# Mutating a minibinder against a DUF3310 domain-containing protein

The binder is meant to cover a mostly helical surface of a DUF3310 domain-containing protein, where aromatic and aliphatic side chains mingle with glycines and charged residues.

Target sequence: MPQPKVDMVNHPPHYSNPNKKLETIDKIEDSVQFAPDPILGGLQWQVLKYLDRIWLKGNPKQDAEKALWYLKRLIAKLD

Starting minibinder, 84 residues: QNKLKELGYKIFEYLFKLAKSYIRKFPNPKIRKEFYKLVQETFDDKIEDFLNEKDKDDEEKLKDIEEDMEDFIEFLKNIVKRLQ

Computed backbone of the complex, before any changes:
């Protein structure tokens, strides 16, 4: 009888992208928790999200351009 | 092609309704209005990426939309709690 694969048993579905997703979300939320209002926090969140994934989704120029778009809006709200 | 647009729209509608339920709890109506606009623009960007990007796997795009919007909704939930 084949034994279960310990690596598959030890890291179940809640771990399917575990270190990358969980660390990313925690870091972004840690940074944006100090935003003085939810609009500024939301804009910062989008900038950080696109930059964090910039190398992972296959279109890094597009992700950089989206981050820039949100960053410009963030700057405008600070003026 | 139309069926993929319909699926993305359904995911968007569901997650957008969920996001609105949290935004509704903000007491300041100007902030609520601006936050709805930010959330709508965010979802429109994700749907546009899904429908127009030919370089990416359609299932990966759908997963990205769902994950990103669920993460953003968790952010909304947390900031509503913090700023009430």
């Amino acid at each position: 009888m084949p034994q279960p694969k310990v690596d598959m048993v030890n890291h179940p579905p809640h771990y399917s992208n575990p270190n990358k997703k969980l660390e990313t979300i925690d870091k972004i939320e840690d940074s944006v928790q100090f935003a003085p209002d939810p609009i500024l926090g939301g804009l910062q969140w989008q900038v950080l999200k696109y930059l964090d994934r910039i190398w992972l989704k296959g279109n890094p120029k597009q992700d950089a351009e989206k981050a820039l778009w949100y960053l410009k809006r963030l700057i405008a709200k600070l003026d | 092609q139309n069926k993929l647009k319909e699926l993305g729209y359904k995911i968007f509608e569901y997650l957008f309704k969920l996001a609105k339920s949290y935004i509704r709890k903000f007491p300041n109506p100007k902030i609520r209005k601006e936050f709805y606009k930010l959330v709508q623009e965010t979802f429109d960007d994700k749907i546009e990426d899904f429908l127009n990007e030919k370089d990416k796997d359609d299932e990966e795009k759908l997963k990205d939309i769902e994950e990103d919007m669920e993460d953003f909704i968790e952010f909304l939930k947390n900031i509503v709690k913090r700023l009430q």

All structures and binding effects here are computed, and only experiments could confirm them. Each mutant is made from the running best and compared with it, and its mutations are kept only if it takes over that role.

## Phe72→Tyr

The starting design has no reliable docking position, so Phe72, on its third helix, has no known partners. What does adding a hydroxyl do?

The mutant ranks about the same. Tyr72 lies against target Trp45 and Gln46, but the starting design remains the running best.

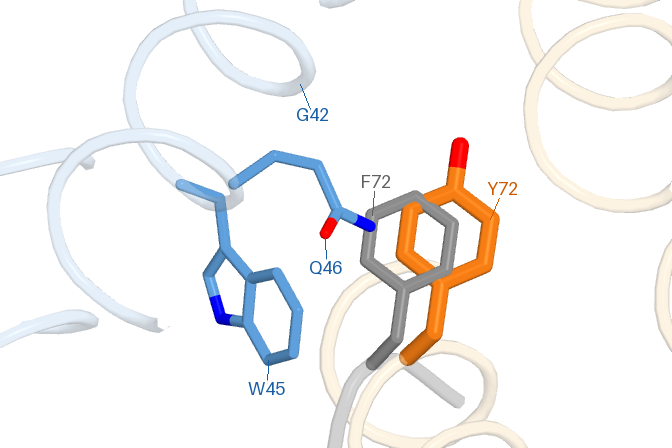
Phe72→Tyr with target Gly42, Trp45 and Gln46; in close-ups the old side chain is gray, the new one orange and target residues blue. Only one of the repeated predictions is pictured each time, with dashes for its possible hydrogen bonds; some don't hold up in repeat predictions, and the text doesn't count them.

## Asp45→Asn + Phe75→Tyr

Binder Asp45 on helix 2 and Phe75 on helix 3 also lack defined partners. What if one loses its charge and the other gains a hydroxyl?

The pair is predicted to strengthen binding and becomes the running best. Tyr75 rests on target Glu29, Val32, Gly41, Gly42 and Trp45, hydrogen bonding to the backbone of Pro38 and Gly42. Asn45 only grazes target Trp69 and Tyr70. Glycines leave room for a ring to approach the backbone, making tyrosine a plausible anchor, though neither mutation is tested alone.

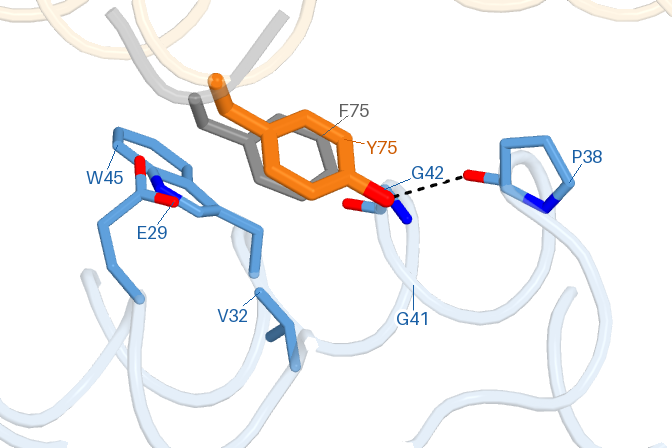
Phe75→Tyr with target Glu29, Val32, Pro38, Gly41, Gly42 and Trp45.

## Thr42→Tyr

Binder Thr42, on helix 2, hydrogen bonds to target Tyr70. How does a large ring fare here?

It ranks worse. Tyr42 meets target Gln46 instead, and binder Phe72 loses touch with target Gly42. Although binder Asp68 gains a salt bridge to target Lys49, the bulk probably disturbs the surrounding fit.

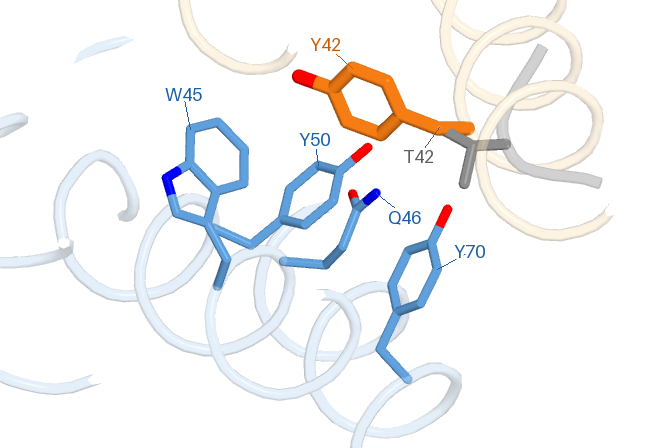
Thr42→Tyr with target Trp45, Gln46, Tyr50 and Tyr70.

## Glu41→Arg + Phe72→Met

Binder Glu41, on helix 2, touches target Trp69 and pairs with Arg73, while Phe72 covers target Gly42 and Trp45. What follows from reversing the charge and removing the ring?

The modelled interface deteriorates sharply, leaving no dependable placement. Arginine facing arginine could repel, and methionine lacks a flat aromatic face; either may be responsible.

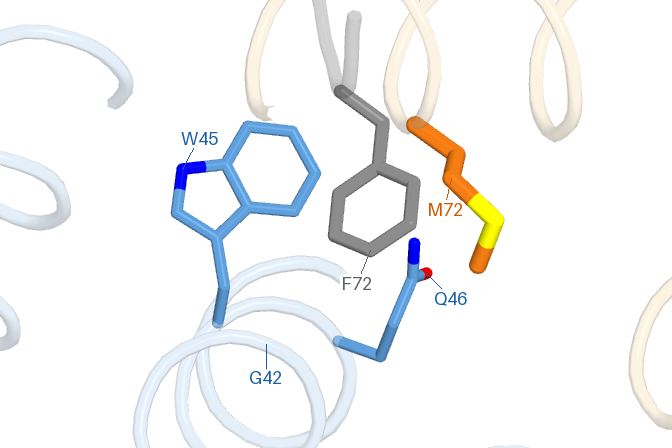
Phe72→Met with target Gly42, Trp45 and Gln46.

## Leu38→Met + Asn78→Asp

Binder Leu38, on helix 2, nestles against target Gly42 and Leu43, and Asn78, on helix 3, brushes target Glu29. What do these similarly sized replacements do?

They are predicted to be very damaging, and the docking becomes uncertain. Methionine may fit less snugly than branched leucine, while aspartate would bring one negative charge near another.

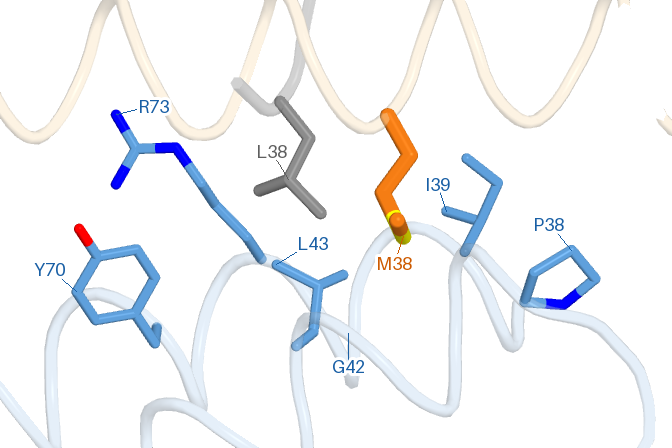
Leu38→Met with target Pro38, Ile39, Gly42, Leu43, Tyr70 and Arg73.

## Asp71→Thr + Phe72→Val

On helix 3, binder Asp71 contacts target Ile25 and Trp45 and forms a salt bridge with Lys49, beside Phe72 on target Gly42 and Trp45. How do β-branched residues compare?

This mutant ranks far worse and has no trustworthy binding position. It gives up both a charge pair and a ring, and β-branching may also strain the helix.

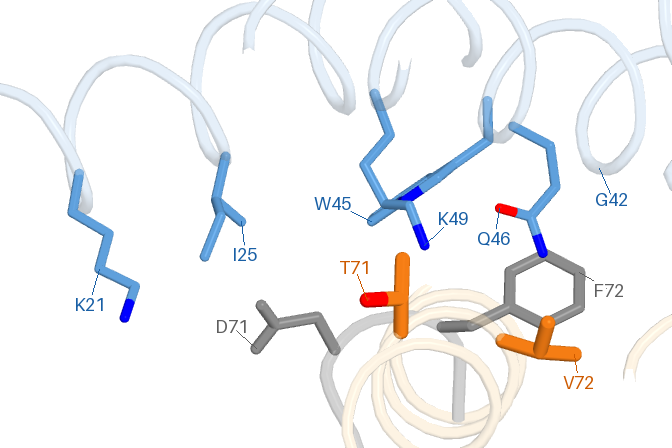
Asp71→Thr + Phe72→Val with target Lys21, Ile25, Gly42, Trp45, Gln46 and Lys49.

## Asp68→Ser + Asn78→Leu

Binder Asp68, on helix 3, only skims target Trp45, Gln46 and Lys49, as Asn78 does Glu29. Do such light contacts matter?

Changing both is predicted to weaken binding, and the binder's placement is again unclear. Serine may forfeit attraction to the lysine, and leucine cannot hydrogen bond to the glutamate.

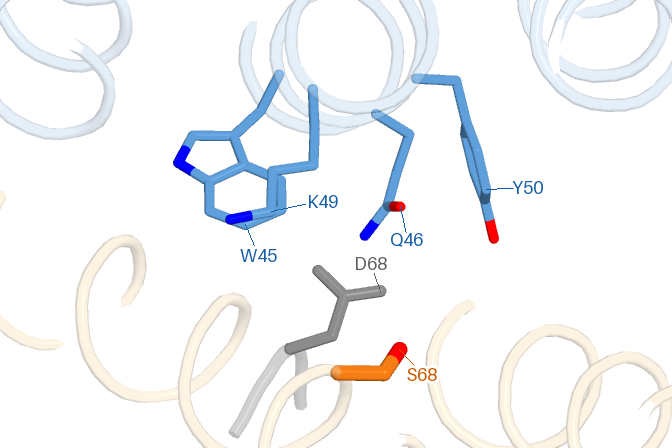
Asp68→Ser, with the mutant laid onto the earlier design's pose, beside target Trp45, Gln46, Lys49 and Tyr50.

## Glu34→Lys

Binder Glu34, on helix 2, touches target Ile39 and pairs with Lys77, but sits near the like-charged Asp37. Which charge suits this spot?

Lysine ranks worse. It keeps the Ile39 contact and pairs with target Asp37, but binder Lys37 now lies near target Lys77, and Tyr75 loses its hydrogen bond to target Pro38. The new salt bridge apparently cannot repay these costs.

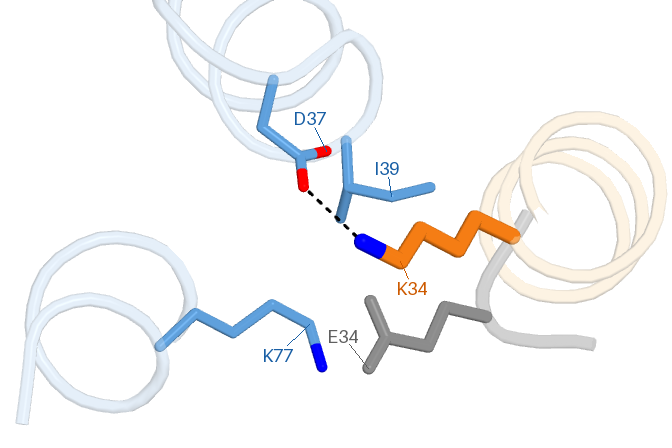
Glu34→Lys with target Asp37, Ile39 and Lys77.

## Glu74→Lys + Arg82→Tyr

Neither of these helix 3 residues has a lasting target contact. What happens when both change?

The modelled interface deteriorates. Lys74 forms a salt bridge with target Glu29, Asp68 gains one with target Lys49, and Tyr82 finds no partner. These contacts do not explain the decline.

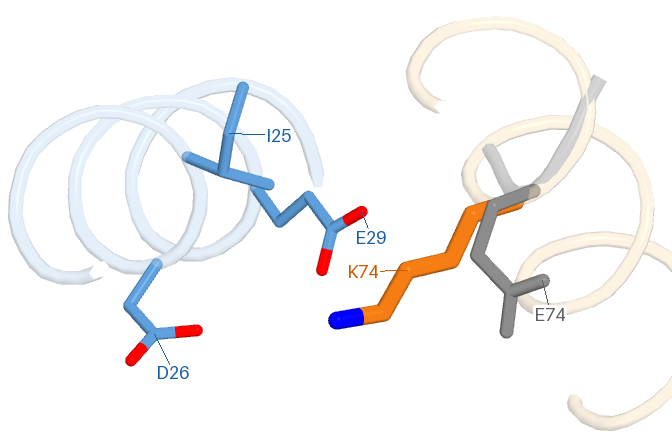
Glu74→Lys with target Ile25, Asp26 and Glu29.

## Lys46→His + Phe72→Ile

Binder Lys46, on helix 2, hydrogen bonds to target Tyr50, and Phe72 sits on target Gly42 and Trp45. Can histidine and isoleucine stand in?

The combination is predicted to be damaging. His46 merely brushes target Tyr70, and Ile72 does the same to target Gln46. The binder shifts, gaining some polar contacts but breaking Asp49's salt bridge to target Lys66. Lost ring packing may contribute.

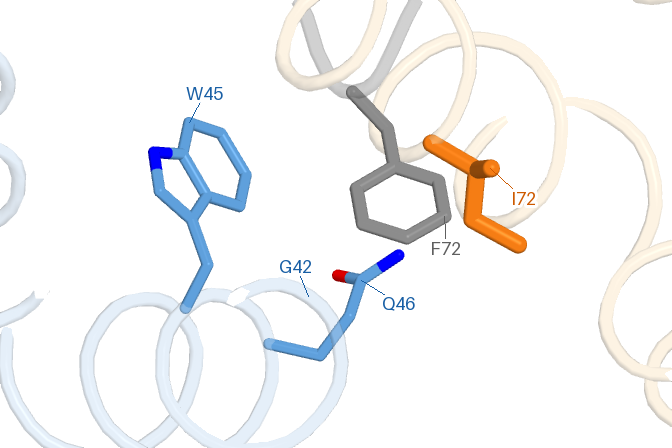
Phe72→Ile with target Gly42, Trp45 and Gln46.

## Phe35→Met + Lys56→Ser

Binder Phe35, on helix 2, lies on target Pro38 and Ile39, while Lys56, in a loop, makes no persistent contact. What do a flexible chain and a small neutral residue bring?

The modelled interface improves greatly, giving a new running best. Met35 keeps the same partners, and Ser56 has none. Binder Ile31 reaches target Asp37, while Asp64 and Asp68 pair with target Arg53 and Lys49. Methionine may allow closer seating, or shedding a positive charge may suit this basic surface; the two effects cannot be separated.

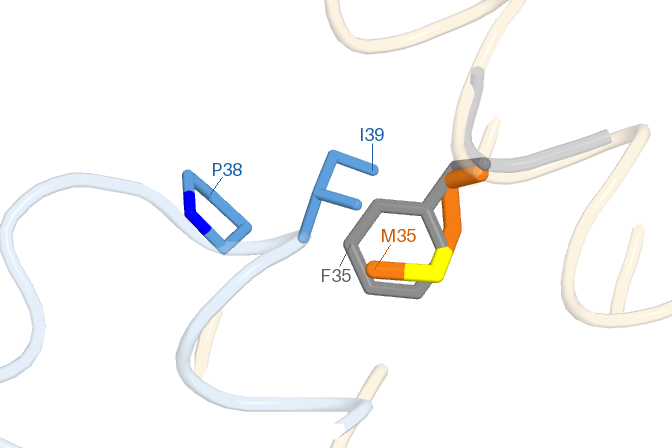
Phe35→Met with target Pro38 and Ile39.

## Glu34→Asp + Phe72→Tyr

Binder Glu34 still engages target Ile39 and Lys77, and Phe72 now touches target Gly42, Trp45 and Gln46. How do two conservative changes fare?

They are predicted to weaken binding substantially. Tyr72 keeps those partners, but Asp34 misses Lys77, and binder Ile31 leaves target Asp37 and Ile39. The shorter acid is a suspect, though tyrosine's earlier neutrality, in a design without settled docking, does not clear it.

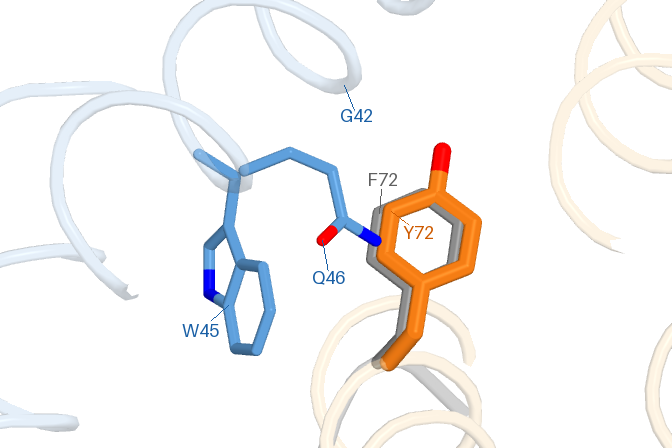
Phe72→Tyr with target Gly42, Trp45 and Gln46.

## Thr42→Ala

Binder Thr42 both leans on target Tyr70 and hydrogen bonds to it. What comes of trimming it to a methyl group?

Alanine is predicted to be advantageous, and this mutant becomes the running best. Ala42 lightly touches target Gln46 and Tyr70, while binder Asn45 now hydrogen bonds to Tyr70 and Glu41 meets target Trp69. Binder Asp64 loses target Arg53, which Lys46 approaches. A small, helix-favoring residue probably lets its neighbors settle, consistent with tyrosine's poorer showing.

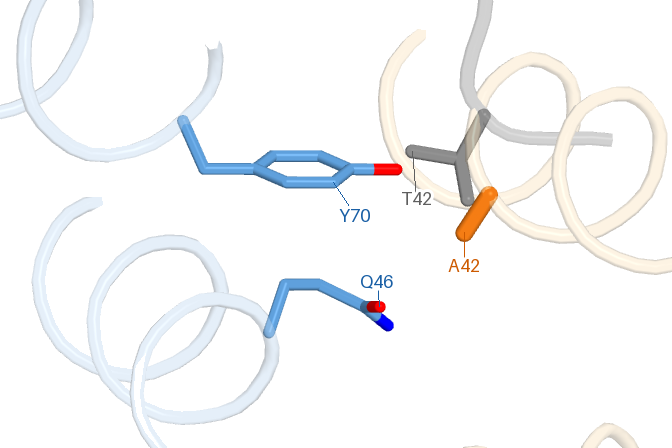
Thr42→Ala with target Gln46 and Tyr70.

## Asp64→Tyr + Asn78→Gln

On helix 3, binder Asp64 now pairs with target Lys57, and Asn78 hydrogen bonds to target Glu29. What do longer side chains do?

The mutant ranks much worse. Tyr64 touches Lys57 without balancing its charge, and Gln78 scarcely reaches Glu29. Binder Glu48 and Asp49 also lose their bonds to target Lys66 and Tyr50, suggesting a wider loosening of the polar network.

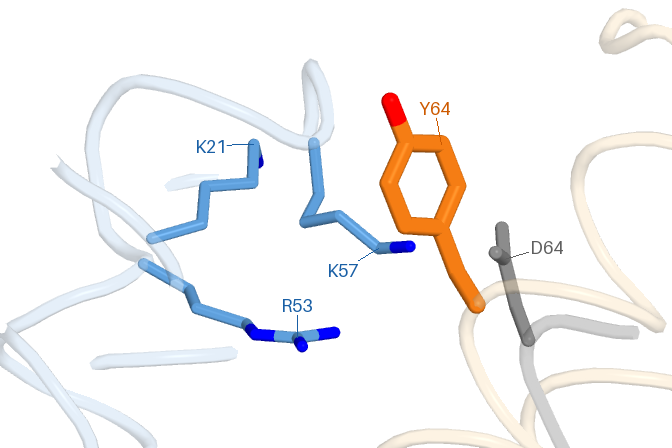
Asp64→Tyr with target Lys21, Arg53 and Lys57.

## Glu48→Asp + Tyr75→Leu

Binder Glu48, on helix 2, pairs with target Lys66, while Tyr75 spans the patch around target Gly41 and Gly42 and bonds to the backbone. Will smaller residues serve?

The modelled interface deteriorates markedly. Asp48 retains its salt bridge, but Leu75 touches only target Val32 and Trp45 and has no hydroxyl for the backbone. Binder Asp71 and Asn78 also lose polar bonds. Removing tyrosine is the likelier cause, though it is not isolated.

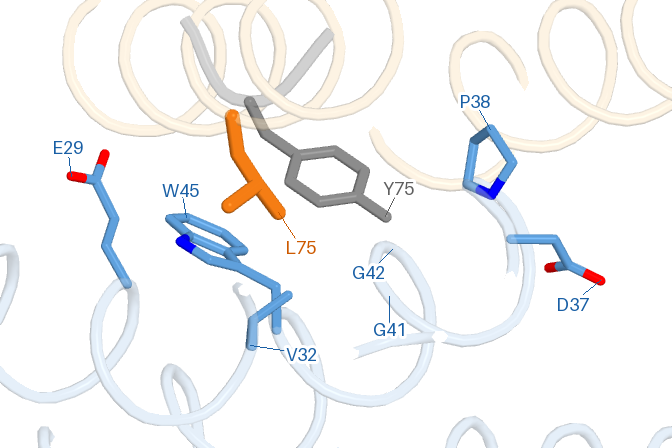
Tyr75→Leu with target Glu29, Val32, Asp37, Pro38, Gly41, Gly42 and Trp45.

## Phe26→Ile + Ala42→Gly

Binder Phe26, in a loop, grazes target Pro38, as Ala42 does Gln46 and Tyr70. What happens when both shrink?

A large loss of binding is predicted. Ile26 has no stable contact, and Gly42 just brushes target Trp69 and Tyr70. Despite gains on helix 3, binder Asn45 and Glu48 release target Tyr70 and Lys66. Glycine may make helix 2 too flexible, though the loop mutation could also matter.

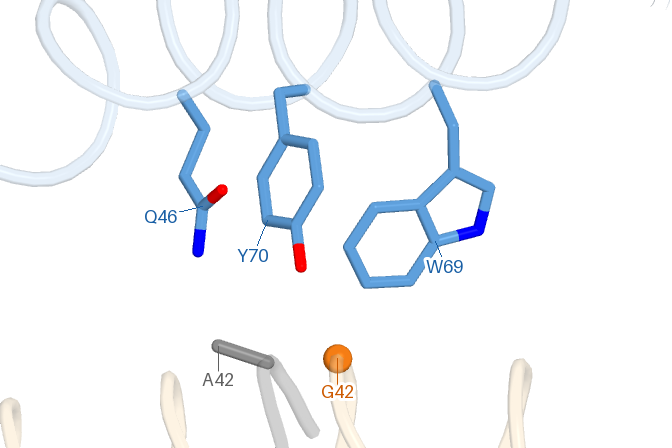
Ala42→Gly with target Gln46, Trp69 and Tyr70.

## Asn52→Thr + Glu53→Met

Binder Asn52, late in helix 2, has no regular target partner, and Glu53, in the following loop, barely reaches target Lys57. Is this corner free to vary?

The pair ranks worse. Neither new residue holds a target contact, and binder Glu48 and Asp49 lose their bonds to target Lys66 and Tyr50. The cause may be an altered helix end or the missing negative charge.

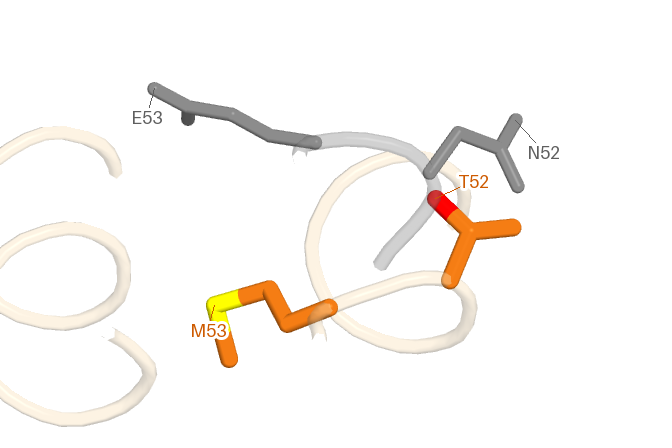
Asn52→Thr + Glu53→Met, with the old binder laid onto the new pose and no target residue close enough to draw.

## Phe26→Trp + Glu34→Ile

Binder Phe26 skims target Pro38, and Glu34 engages target Ile39 and Lys77. What does more hydrophobic bulk bring?

It is predicted to be highly damaging. Trp26 finds no partner, while Ile34 lies on target Pro38 and Ile39 without a salt bridge. The binder moves, and Tyr75 loses its hydrogen bond to Pro38. Every replacement of Glu34 so far gives up target Lys77, suggesting that this pairing matters.

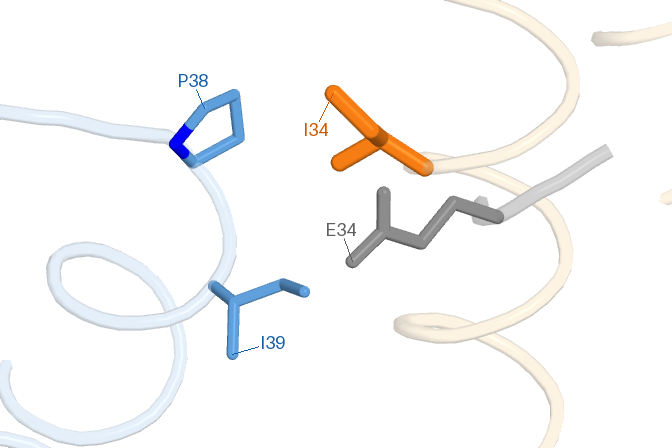
Glu34→Ile, with the old binder laid onto the new pose, beside target Pro38 and Ile39.

## Asn52→Thr

Binder Asn52 makes no sustained contact with the target. What does threonine do on its own?

It is predicted to weaken binding. Thr52 also has no partner, so contacts offer no explanation; β-branching may disturb the end of the helix.

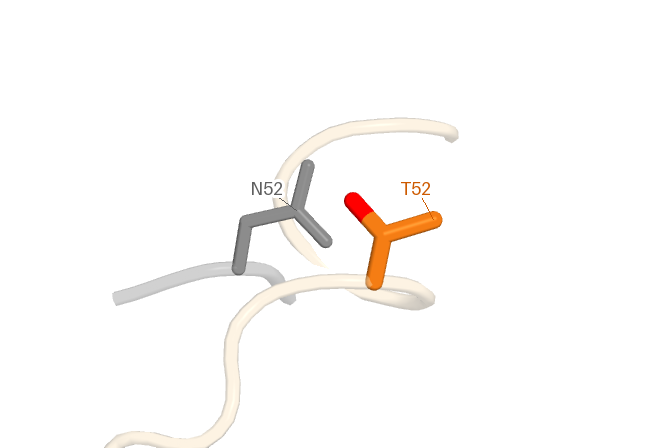
Asn52→Thr, with no target residue near enough to draw.

## What this target wants from a binder

The best design carries Phe35→Met + Thr42→Ala + Asp45→Asn + Lys56→Ser + Phe75→Tyr. It ranks far better than the start, with a confidently predicted interface.

Final sequence: QNKLKELGYKIFEYLFKLAKSYIRKFPNPKIRKEMYKLVQEAFDNKIEDFLNEKDSDDEEKLKDIEEDMEDFIEYLKNIVKRLQ

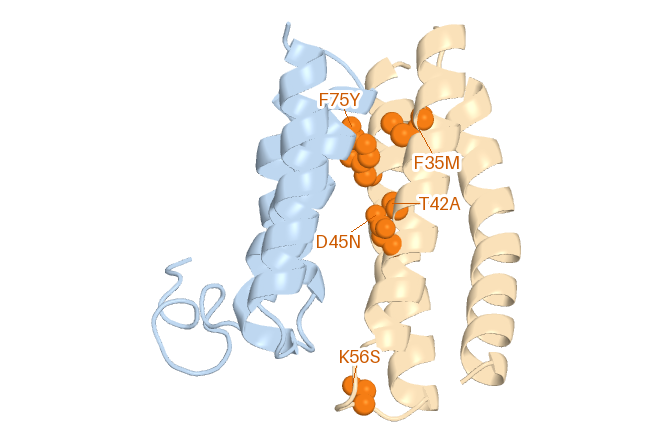
The final complex, with the target pale blue, the binder pale orange and side chains that differ from the start as orange spheres.

The predictions favor a hydrophobic center built from binder helices 2 and 3. Tyr75 supplies a ring and a backbone-bonding hydroxyl at the target's glycine patch, and Phe72 covers target Gly42 and Trp45. Binder Ile31, Met35 and Leu38 provide aliphatic packing along target Pro38 to Leu43. Facing target Tyr70, alanine is preferred at binder position 42, with Asn45 supplying the hydrogen bond.

Around this center, the models favor acids opposite the target's basic residues. Binder Glu34 meets Lys77, Glu41 meets Arg73, and Glu48 and Asp49 meet Lys66. On helix 3, Asp64, Glu67, Asp68 and Asp71 face target Lys57, Lys21, Arg53 and Lys49, while neutral Asn78 bonds to target Glu29.

The predictions argue against bulk at binder position 42, lysine at 34 and threonine at 52. With less certainty, because these mutations come in pairs, they also discourage removing the rings at 72 and 75, placing glycine at 42, and shortening or neutralizing the surrounding acids.